# Nanobody substitutions against a Shewanella DUF2441 protein

The target is a DUF2441 domain-containing protein from Shewanella.

Target sequence: MATYFTVDRSGTLLPESIINLRIDYSKIHIYAIENLITTEELINRTHQLYPDGLSNFGVQYLHEHNLIVKDTQTRQSLNFAPHIPVLEGIFEQVRLNEFPERPSRMQSMFGWCTKPDAVVFKEAHGNVHNIFEVHSGNAFIADQNLLYLGASIMGTYEFARKYWSGDRSNNYKPEAVIPLPSDIGVVVI

Starting nanobody, numbered sequentially along its chain: EVQLVESGGGLVQPGGSLRLSCAASGFTFSNYEMSWVRQAPGKGLEWVSYIDRGGSFINYADSVKGRFTISRDNSKNTLYLQMNSLRAEDTASYYCAREDYSMGPSLVWGQGTLVTVSS

Predicted complex (target, then binder):
């Protein structure tokens, strides 16, 4: 059991609670494949891939096509830049195929291994959100500087393989991939 | 403290050119992917262009492809947007943004620089 630190940018965390996977996607707005698949079919395929549900991150990346930035400067919706879904899609495919024992980012929340690192992130993102402890015994520590599109698809695959293997870049920046359900601790700032 | 300071905006006639600059400080610039985003008056944010850490992967929104060029100089901690063949619909505040994937996708933004394209 280890303690991690997360910045509550959505303002939805409750101290000393459990955050769970979500299994109800009834409000999903499907933008990109309207004529290829029904919403019901997509939800069913999502349940086949993730029968235990998704984290809020997973819902946003798999189903929502408007990224809502909740800091004080950009409270408006921003459509995904084209590279963001590609990066996350490639990383999840590499995990599924080569590292199935690692927790899916689509079923995880994220945290910092140290409080000072969480504070730096909070300060960079408007400095208005609480930092919570998150307690987990099964988090995966990965180098977030490996979350990177390479110059080619194969290059991106190699970054993904290094990420999921737990390799470190020269500028190691650890992040905790914390599978849900997970225990939310106290507010620490 | 992370800071992004945009400059180079102003008033320009249709068909004209401007070069925007963004001075970055408080972080290791070469370790981050960067984007330009814009907000037209009364509208939402629109992603414009992306450049990776080393400048080897670049992407543009369809609305600016062929007219705008993103570049970076990691030795000067500076991001650039060369805007050519400007149109009235390019009128917006332009923001330099550091890509941040920690805790889900987000951007760290500058204060913006206003570009006005009118005859």
């Amino acid at each position: 059991m280890a303690t991690y630190f997360t910045v509550d940018r959505s303002g939805t965390l409750l101290p000393e609670s459990i955050i769970n996977l979500r299994i109800d996607y009834s409000k999903i707005h499907i933008y990109a494949i309207e004529n290829l698949i029904t919403t019901e079919e997509l939800i069913n395929r999502t349940h086949q891939l993730y029968p235990d549900g998704l984290s809020n991150f997973g819902v946003q990346y798999l189903h929502e096509h408007n990224l809502i930035v909740k800091d004080t400067q950009t409270r408006q919706s921003l459509n995904f830049a084209p590279h963001i879904p590609v990066l996350e899609g490639i990383f999840e495919q590499v995990r599924l195929n080569e590292f199935p024992e690692r927790p899916s980012r689509m079923q995880s929340m994220f945290g910092w291994c140290t409080k000072p690192d969480a504070v730096v992130f909070k300060e960079a993102h408007g400095n208005v959100h609480n930092i919570f402890e998150v307690h987990s015994g099964n988090a995966f520590i990965a180098d977030q500087n490996l979350l990177y599109l390479g110059a080619s698809i194969m290059g991106t695959y190699e970054f993904a393989r290094k990420y999921w293997s737990g390799d470190r870049s020269n500028n190691y920046k650890p992040e905790a991939v914390i599978p849900l359900p997970s225990d939310i601790g106290v507010v620490v700032i | 403290e992370v800071q992004l300071v945009e400059s180079g905006g102003g008033l320009v006639q249709p068909g004209g050119s401007l070069r925007l600059s963004c001075a970055a400080s408080g972080f290791t610039f070469s370790n981050y992917e960067m984007s330009w985003v814009r907000q037209a008056p009364g509208k939402g944010l629109e992603w414009v262009s992306y450049i990776d850490r080393g400048g080897s992967f670049i992407n543009y929104a369809d609305s600016v492809k062929g007219r705008f060029t993103i570049s970076r100089d990691n030795s000067k901690n500076t991001l650039y947007l060369q805007m050519n063949s400007l149109r009235a619909e390019d009128t917006a505040s332009y923001y330099c943004a550091r890509e941040d994937y920690s805790m889900g996708p987000s951007l760290v933004w500058g204060q913006g620089t206003l570009v006005t394209v009118s005859s």

Every structure and binding outcome described here is a computed prediction rather than a measurement.

## CDR3 and CDR2

In the binder's CDR3, D100 rests against target F121 and H125 and hydrogen-bonds to the histidine. Is D100G a gain, a loss or a wash?

Prediction: A loss. The mutant has no reliable bound pose, so its contacts are unknown. Glycine removes the side chain and may also loosen the loop. The starting nanobody remains the working design.

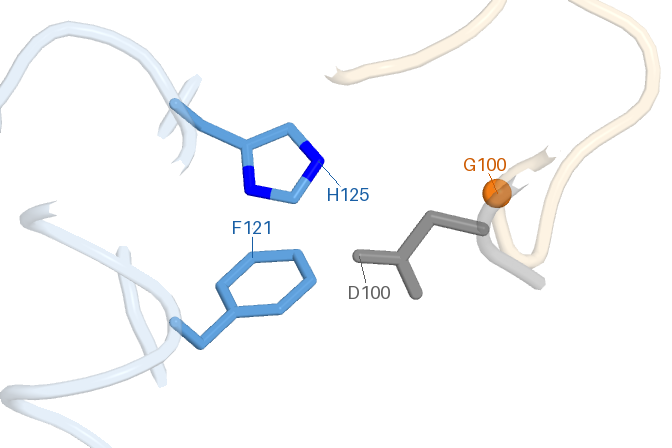
D100G laid onto the earlier pose, with the old side chain gray, the new residue orange, and target F121 and H125 blue. In every panel, a dashed line is a polar contact in that particular model; the text goes by what most predictions agree on, which may be fewer bonds.

Binder S102 sits against target W112 and F121 and hydrogen-bonds to target Q144. Is it correct to say that S102K outperforms the working design?

Prediction: No, it underperforms. The complex cannot be modelled with confidence, perhaps because a long, charged lysine does not fit where serine does.

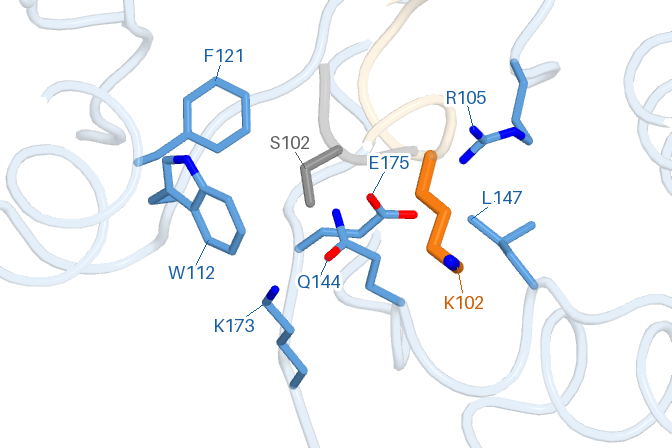
S102K among target W112, F121, Q144, K173 and E175.

In CDR2, binder R53 lies against target N145 and Y148 and hydrogen-bonds to the N145 backbone. Does R53W show enhanced predicted affinity?

Prediction: No, diminished, and the binder's placement becomes uncertain. A rigid tryptophan probably cannot reproduce arginine's flexible reach to that backbone.

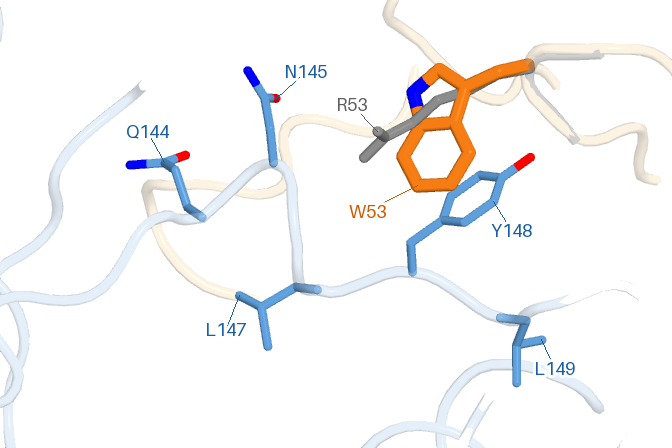
R53W laid onto the earlier pose, beside target N145, L147 and Y148.

## The pocket at target W112 and the CDR1 and CDR2 contacts

Binder M103 occupies a pocket formed by target T6, V7, F110, G111, W112 and F121, while its backbone hydrogen-bonds to target R9. Assume M103Q is introduced. Is binding predicted to drop?

Prediction: No, it is predicted to rise sharply, and this mutant becomes the working design. Glutamine keeps much of the packing and the R9 bond, and adds hydrogen bonds to target T6, W112 and the V7 backbone. Its own backbone bonds to target E175, and that of binder Y101 to target Q144. The amide likely satisfies polar groups in the pocket that methionine leaves unpaired.

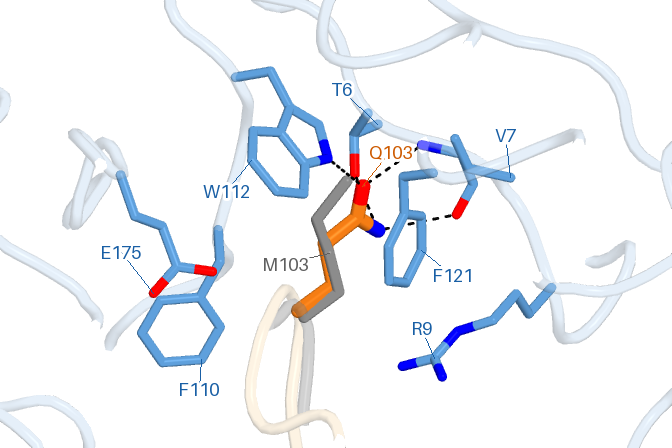
M103Q with target T6, V7, R9, F110, W112, F121 and E175.

In CDR1, binder N31 hydrogen-bonds to target N171. Is there any reason to worry about N31H?

Prediction: No, it seems to leave modelled binding alone. Histidine keeps the bond and adds packing against N171 without apparent benefit, suggesting that either polar side chain serves. The working design retains N31.

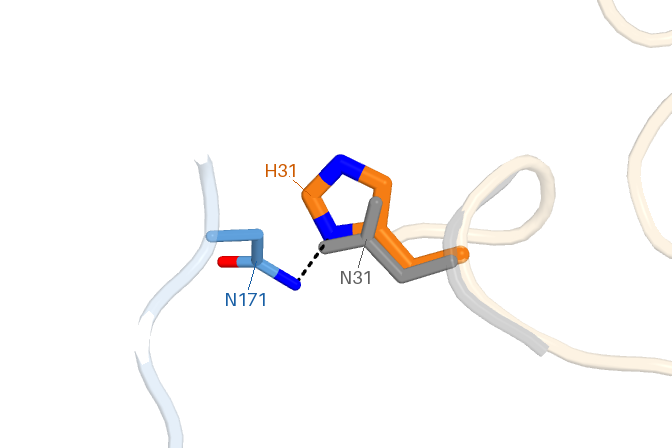
N31H next to target N171.

Binder Q103 hydrogen-bonds through its side chain to target T6, W112 and the V7 backbone. Is the nanobody a worse binder after Q103E?

Prediction: Yes, it is expected to bind far worse, and no dependable pose emerges. Glutamate has nearly the same shape, but it would bury a charge and cannot donate a hydrogen bond. The pocket appears to need the neutral amide.

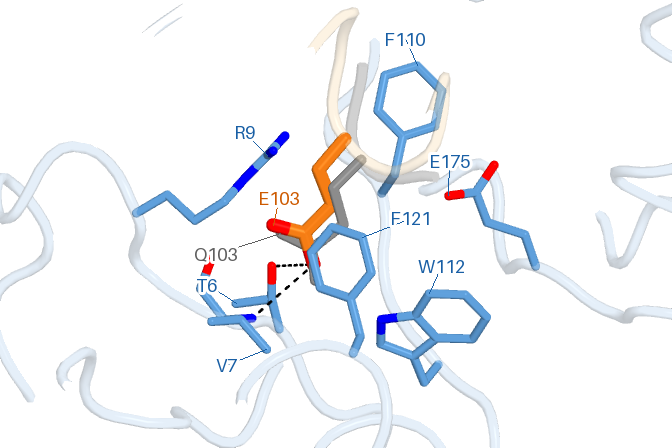
Q103E surrounded by target T6, V7, F110, W112 and E175.

In the working design, binder S102 touches target W112 and F121 and now hydrogen-bonds to target K173. Is S102R a gain, a loss or a wash?

Prediction: A large loss, with no trustworthy structure to inspect. As with lysine, excess length is a plausible cause, and positive charge near target K173 may add to it.

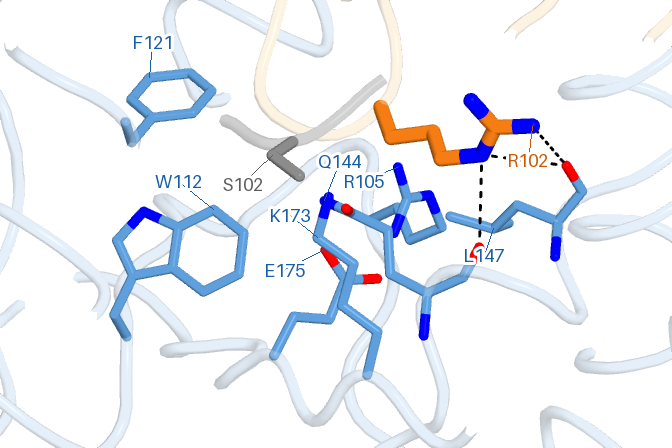
S102R among target R105, W112, F121, Q144 and K173.

Binder F57, in CDR2, leans on target L149. Is it correct to say that F57Y outperforms the working design?

Prediction: No, computed performance is on par. Tyrosine makes the same contact with L149, so the ring seems to do the work and the hydroxyl adds little. The substitution is not kept.

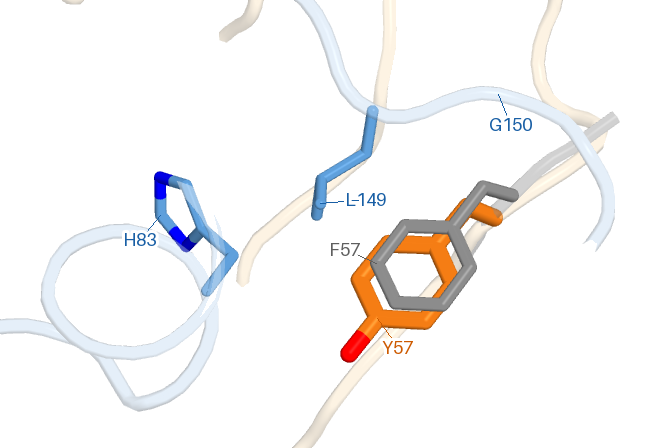
Binder F57Y near target H83, L149 and G150.

## Along CDR3 and across to CDR1

Binder D100 still contacts target F121 and H125, with a hydrogen bond to the latter. Does D100M show enhanced predicted affinity over the working design?

Prediction: No, greatly diminished, and the mutant cannot be placed reliably. Since both glycine and methionine fall short, aspartate's polarity or charge probably matters more than simply filling the space.

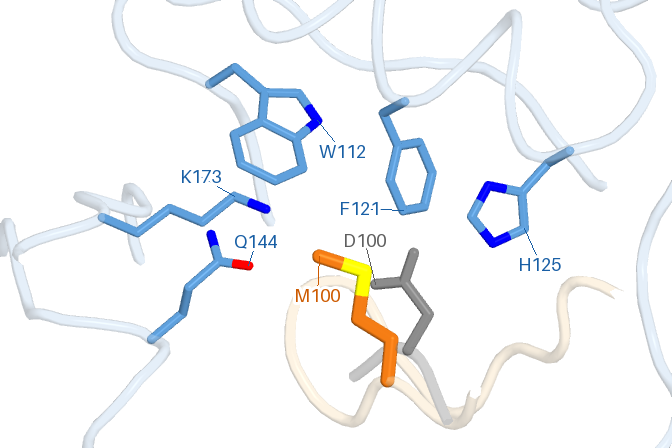
D100M with target F121, H125 and K173.

At the base of CDR3, binder R98 only grazes target A124. Assume R98D is introduced. Is binding predicted to drop?

Prediction: Yes, it is predicted to drop steeply, leaving the pose in doubt. So slight a contact does not explain the result. Reversing the charge may disturb the shape of CDR3 itself.

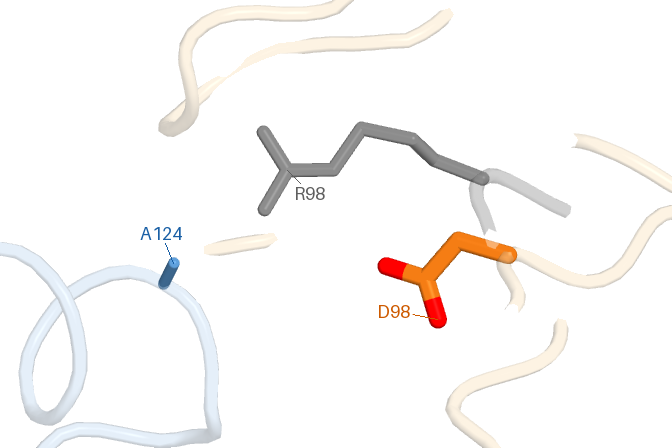
R98D beside target A124.

In CDR1, binder Y32 hydrogen-bonds to target K173. Is there any reason to worry about Y32N?

Prediction: Yes, binding is predicted to worsen. Asparagine makes no consistent contact with the target, and binder W47, in the framework, loses its packing against target P82. The shorter side chain probably cannot reach K173.

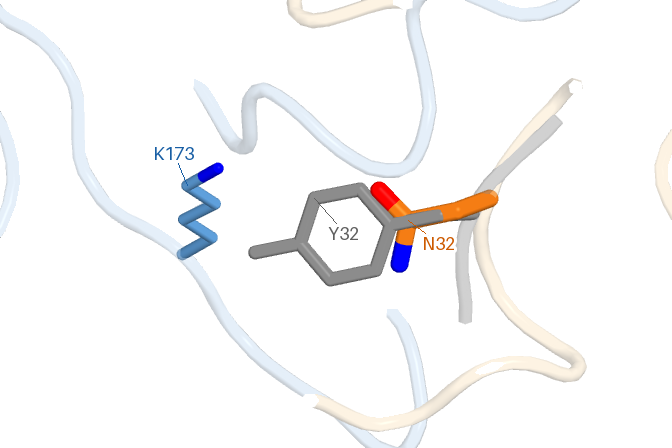
Y32N beside target K173.

Binder G104, in CDR3, brushes lightly past target R9, F57 and F110. Is the nanobody a worse binder after G104W?

Prediction: Yes, modelled binding is far worse, with no convincing arrangement of the complex. There may be no room for an indole ring, or the loop may depend on backbone angles that glycine adopts most easily.

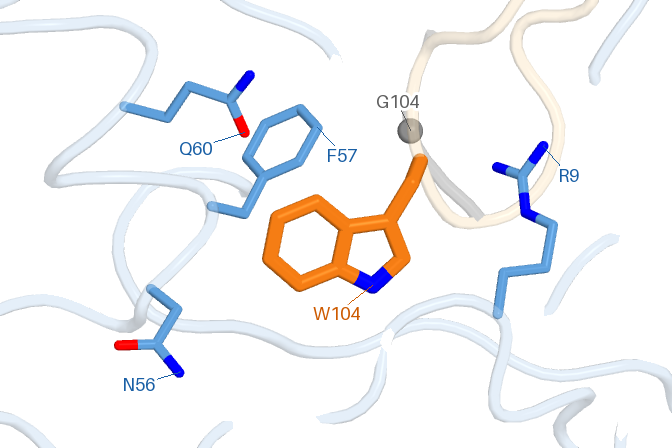
G104W with target R9, N56, F57 and Q60.

## The target's Y148 loop and the middle of CDR3

In CDR2, binder D52 both touches and hydrogen-bonds to target Y148. Is D52N a gain, a loss or a wash?

Prediction: A gain, and the working design becomes M103Q+D52N. Asparagine keeps both Y148 interactions and adds a hydrogen bond to the backbone of target L149, plausibly because an amide can donate where aspartate only accepts. Elsewhere, the backbones of binder G54 and S102 bond to target Y148 and R9, respectively. Binder S56 meets target A151, while binder E33 loses contact with target Y148.

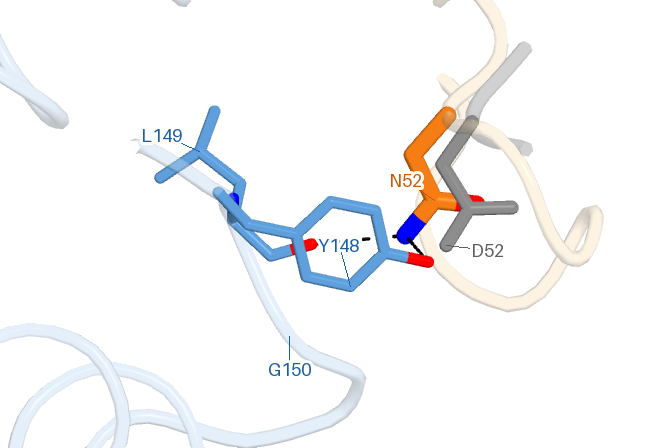
D52N alongside target Y148, L149 and G150.

Binder S102 now hydrogen-bonds to target Q144 and K173, makes backbone bonds to target R9 and Q144, and still sits against target W112 and F121. Is it correct to say that S102D outperforms the working design?

Prediction: No, it underperforms by a wide margin. Aspartate keeps the aromatic contacts and a Q144 bond and forms a salt bridge with target K173, but it also lies close to the negative target E175. Binder Y101 gains a bond to target H83, and binder G54 loses its bond to target Y148. Repulsion and the cost of burying a charge likely outweigh the salt bridge.

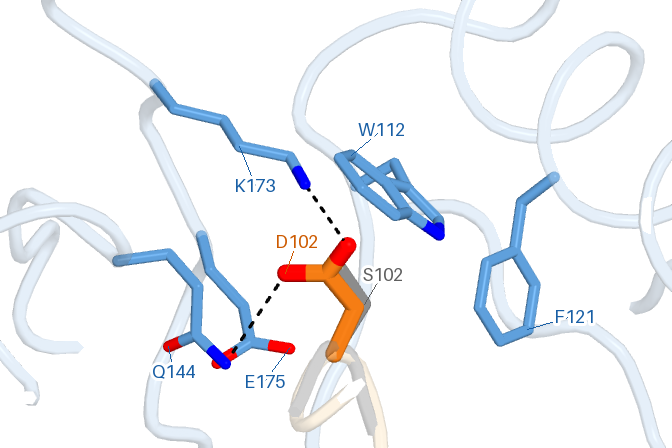
S102D among target W112, F121, Q144, K173 and E175.

Binder F57 continues to rest on target L149. Does F57M show enhanced predicted affinity?

Prediction: No, diminished. Methionine still touches L149, though the backbone bond from binder S102 to target R9 disappears. The local contacts do not explain the decline, but tyrosine's tolerance at this position suggests that a flat ring suits it better than a flexible chain.

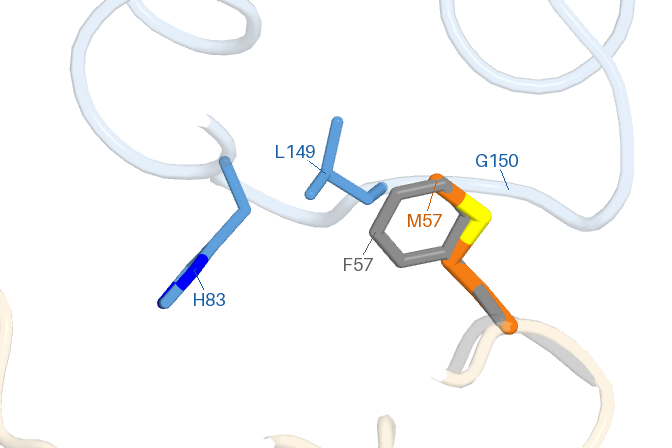
Binder F57M near target H83, L149 and G150.

In CDR3, binder P105 nestles against target F57, Y61, L67 and I84. Assume P105F is introduced. Is binding predicted to drop?

Prediction: No, it is predicted to rise, and the substitution joins the working design. Phenylalanine keeps only L67 and I84 of those partners, but its backbone hydrogen-bonds to target R9. Binder R53 gains a bond to the target L147 backbone, binder Q103 packs against target W112, and binder D100 trades its bond to target H125 for a salt bridge with target K173. Binder R53 also loses its packing against target N145, and binder G54 its bond to target Y148. Removing proline's constraint may let the loop resettle while the hydrophobic patch stays covered.

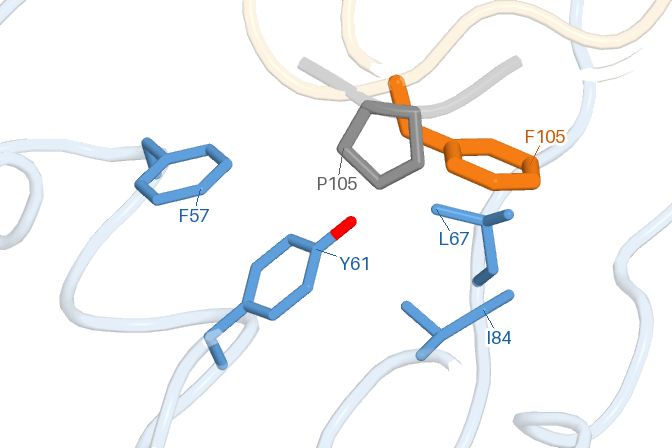
P105F with target F57, Y61, L67 and I84.

## The whole interface

The best design overall is D52N+M103Q+P105F. It is predicted to bind far better than the starting nanobody, and its interface is modelled with confidence.

Final sequence: EVQLVESGGGLVQPGGSLRLSCAASGFTFSNYEMSWVRQAPGKGLEWVSYINRGGSFINYADSVKGRFTISRDNSKNTLYLQMNSLRAEDTASYYCAREDYSQGFSLVWGQGTLVTVSS

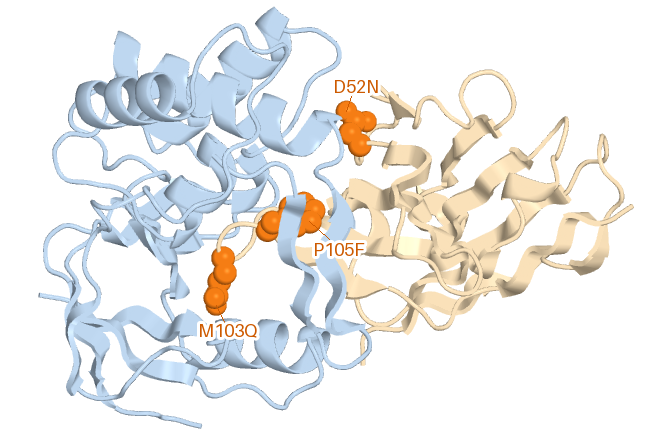
The final complex, with the target pale blue, the binder pale orange, and the side chains of D52N+M103Q+P105F as orange spheres.

The predictions favor a binder anchored by CDR3, with neutral polar side chains facing the region around target W112. Glutamine at binder position 103 gives the largest gain, apparently by pairing with the pocket's hydrogen-bonding groups. Around it, they favor aspartate at 100, a small uncharged serine at 102, glycine at 104, and phenylalanine at 105 against target L67 and I84. Binder R98 is worth keeping despite its slight contact.

In the other binder loops, they favor an amide at 52 and arginine at 53 to engage the target backbone between N145 and L149, an aromatic ring at 57, and tyrosine at 32. Position 31 accepts asparagine or histidine. Framework residues such as binder L45 and W47 also cover target L78, though no mutant tests them.

The predictions argue against placing either charge at 102, an acid at 98 or 103, or tryptophan at 53 or 104. They also caution against judging a substitution by one added contact, since even a salt bridge can accompany a large predicted loss when a like charge sits nearby.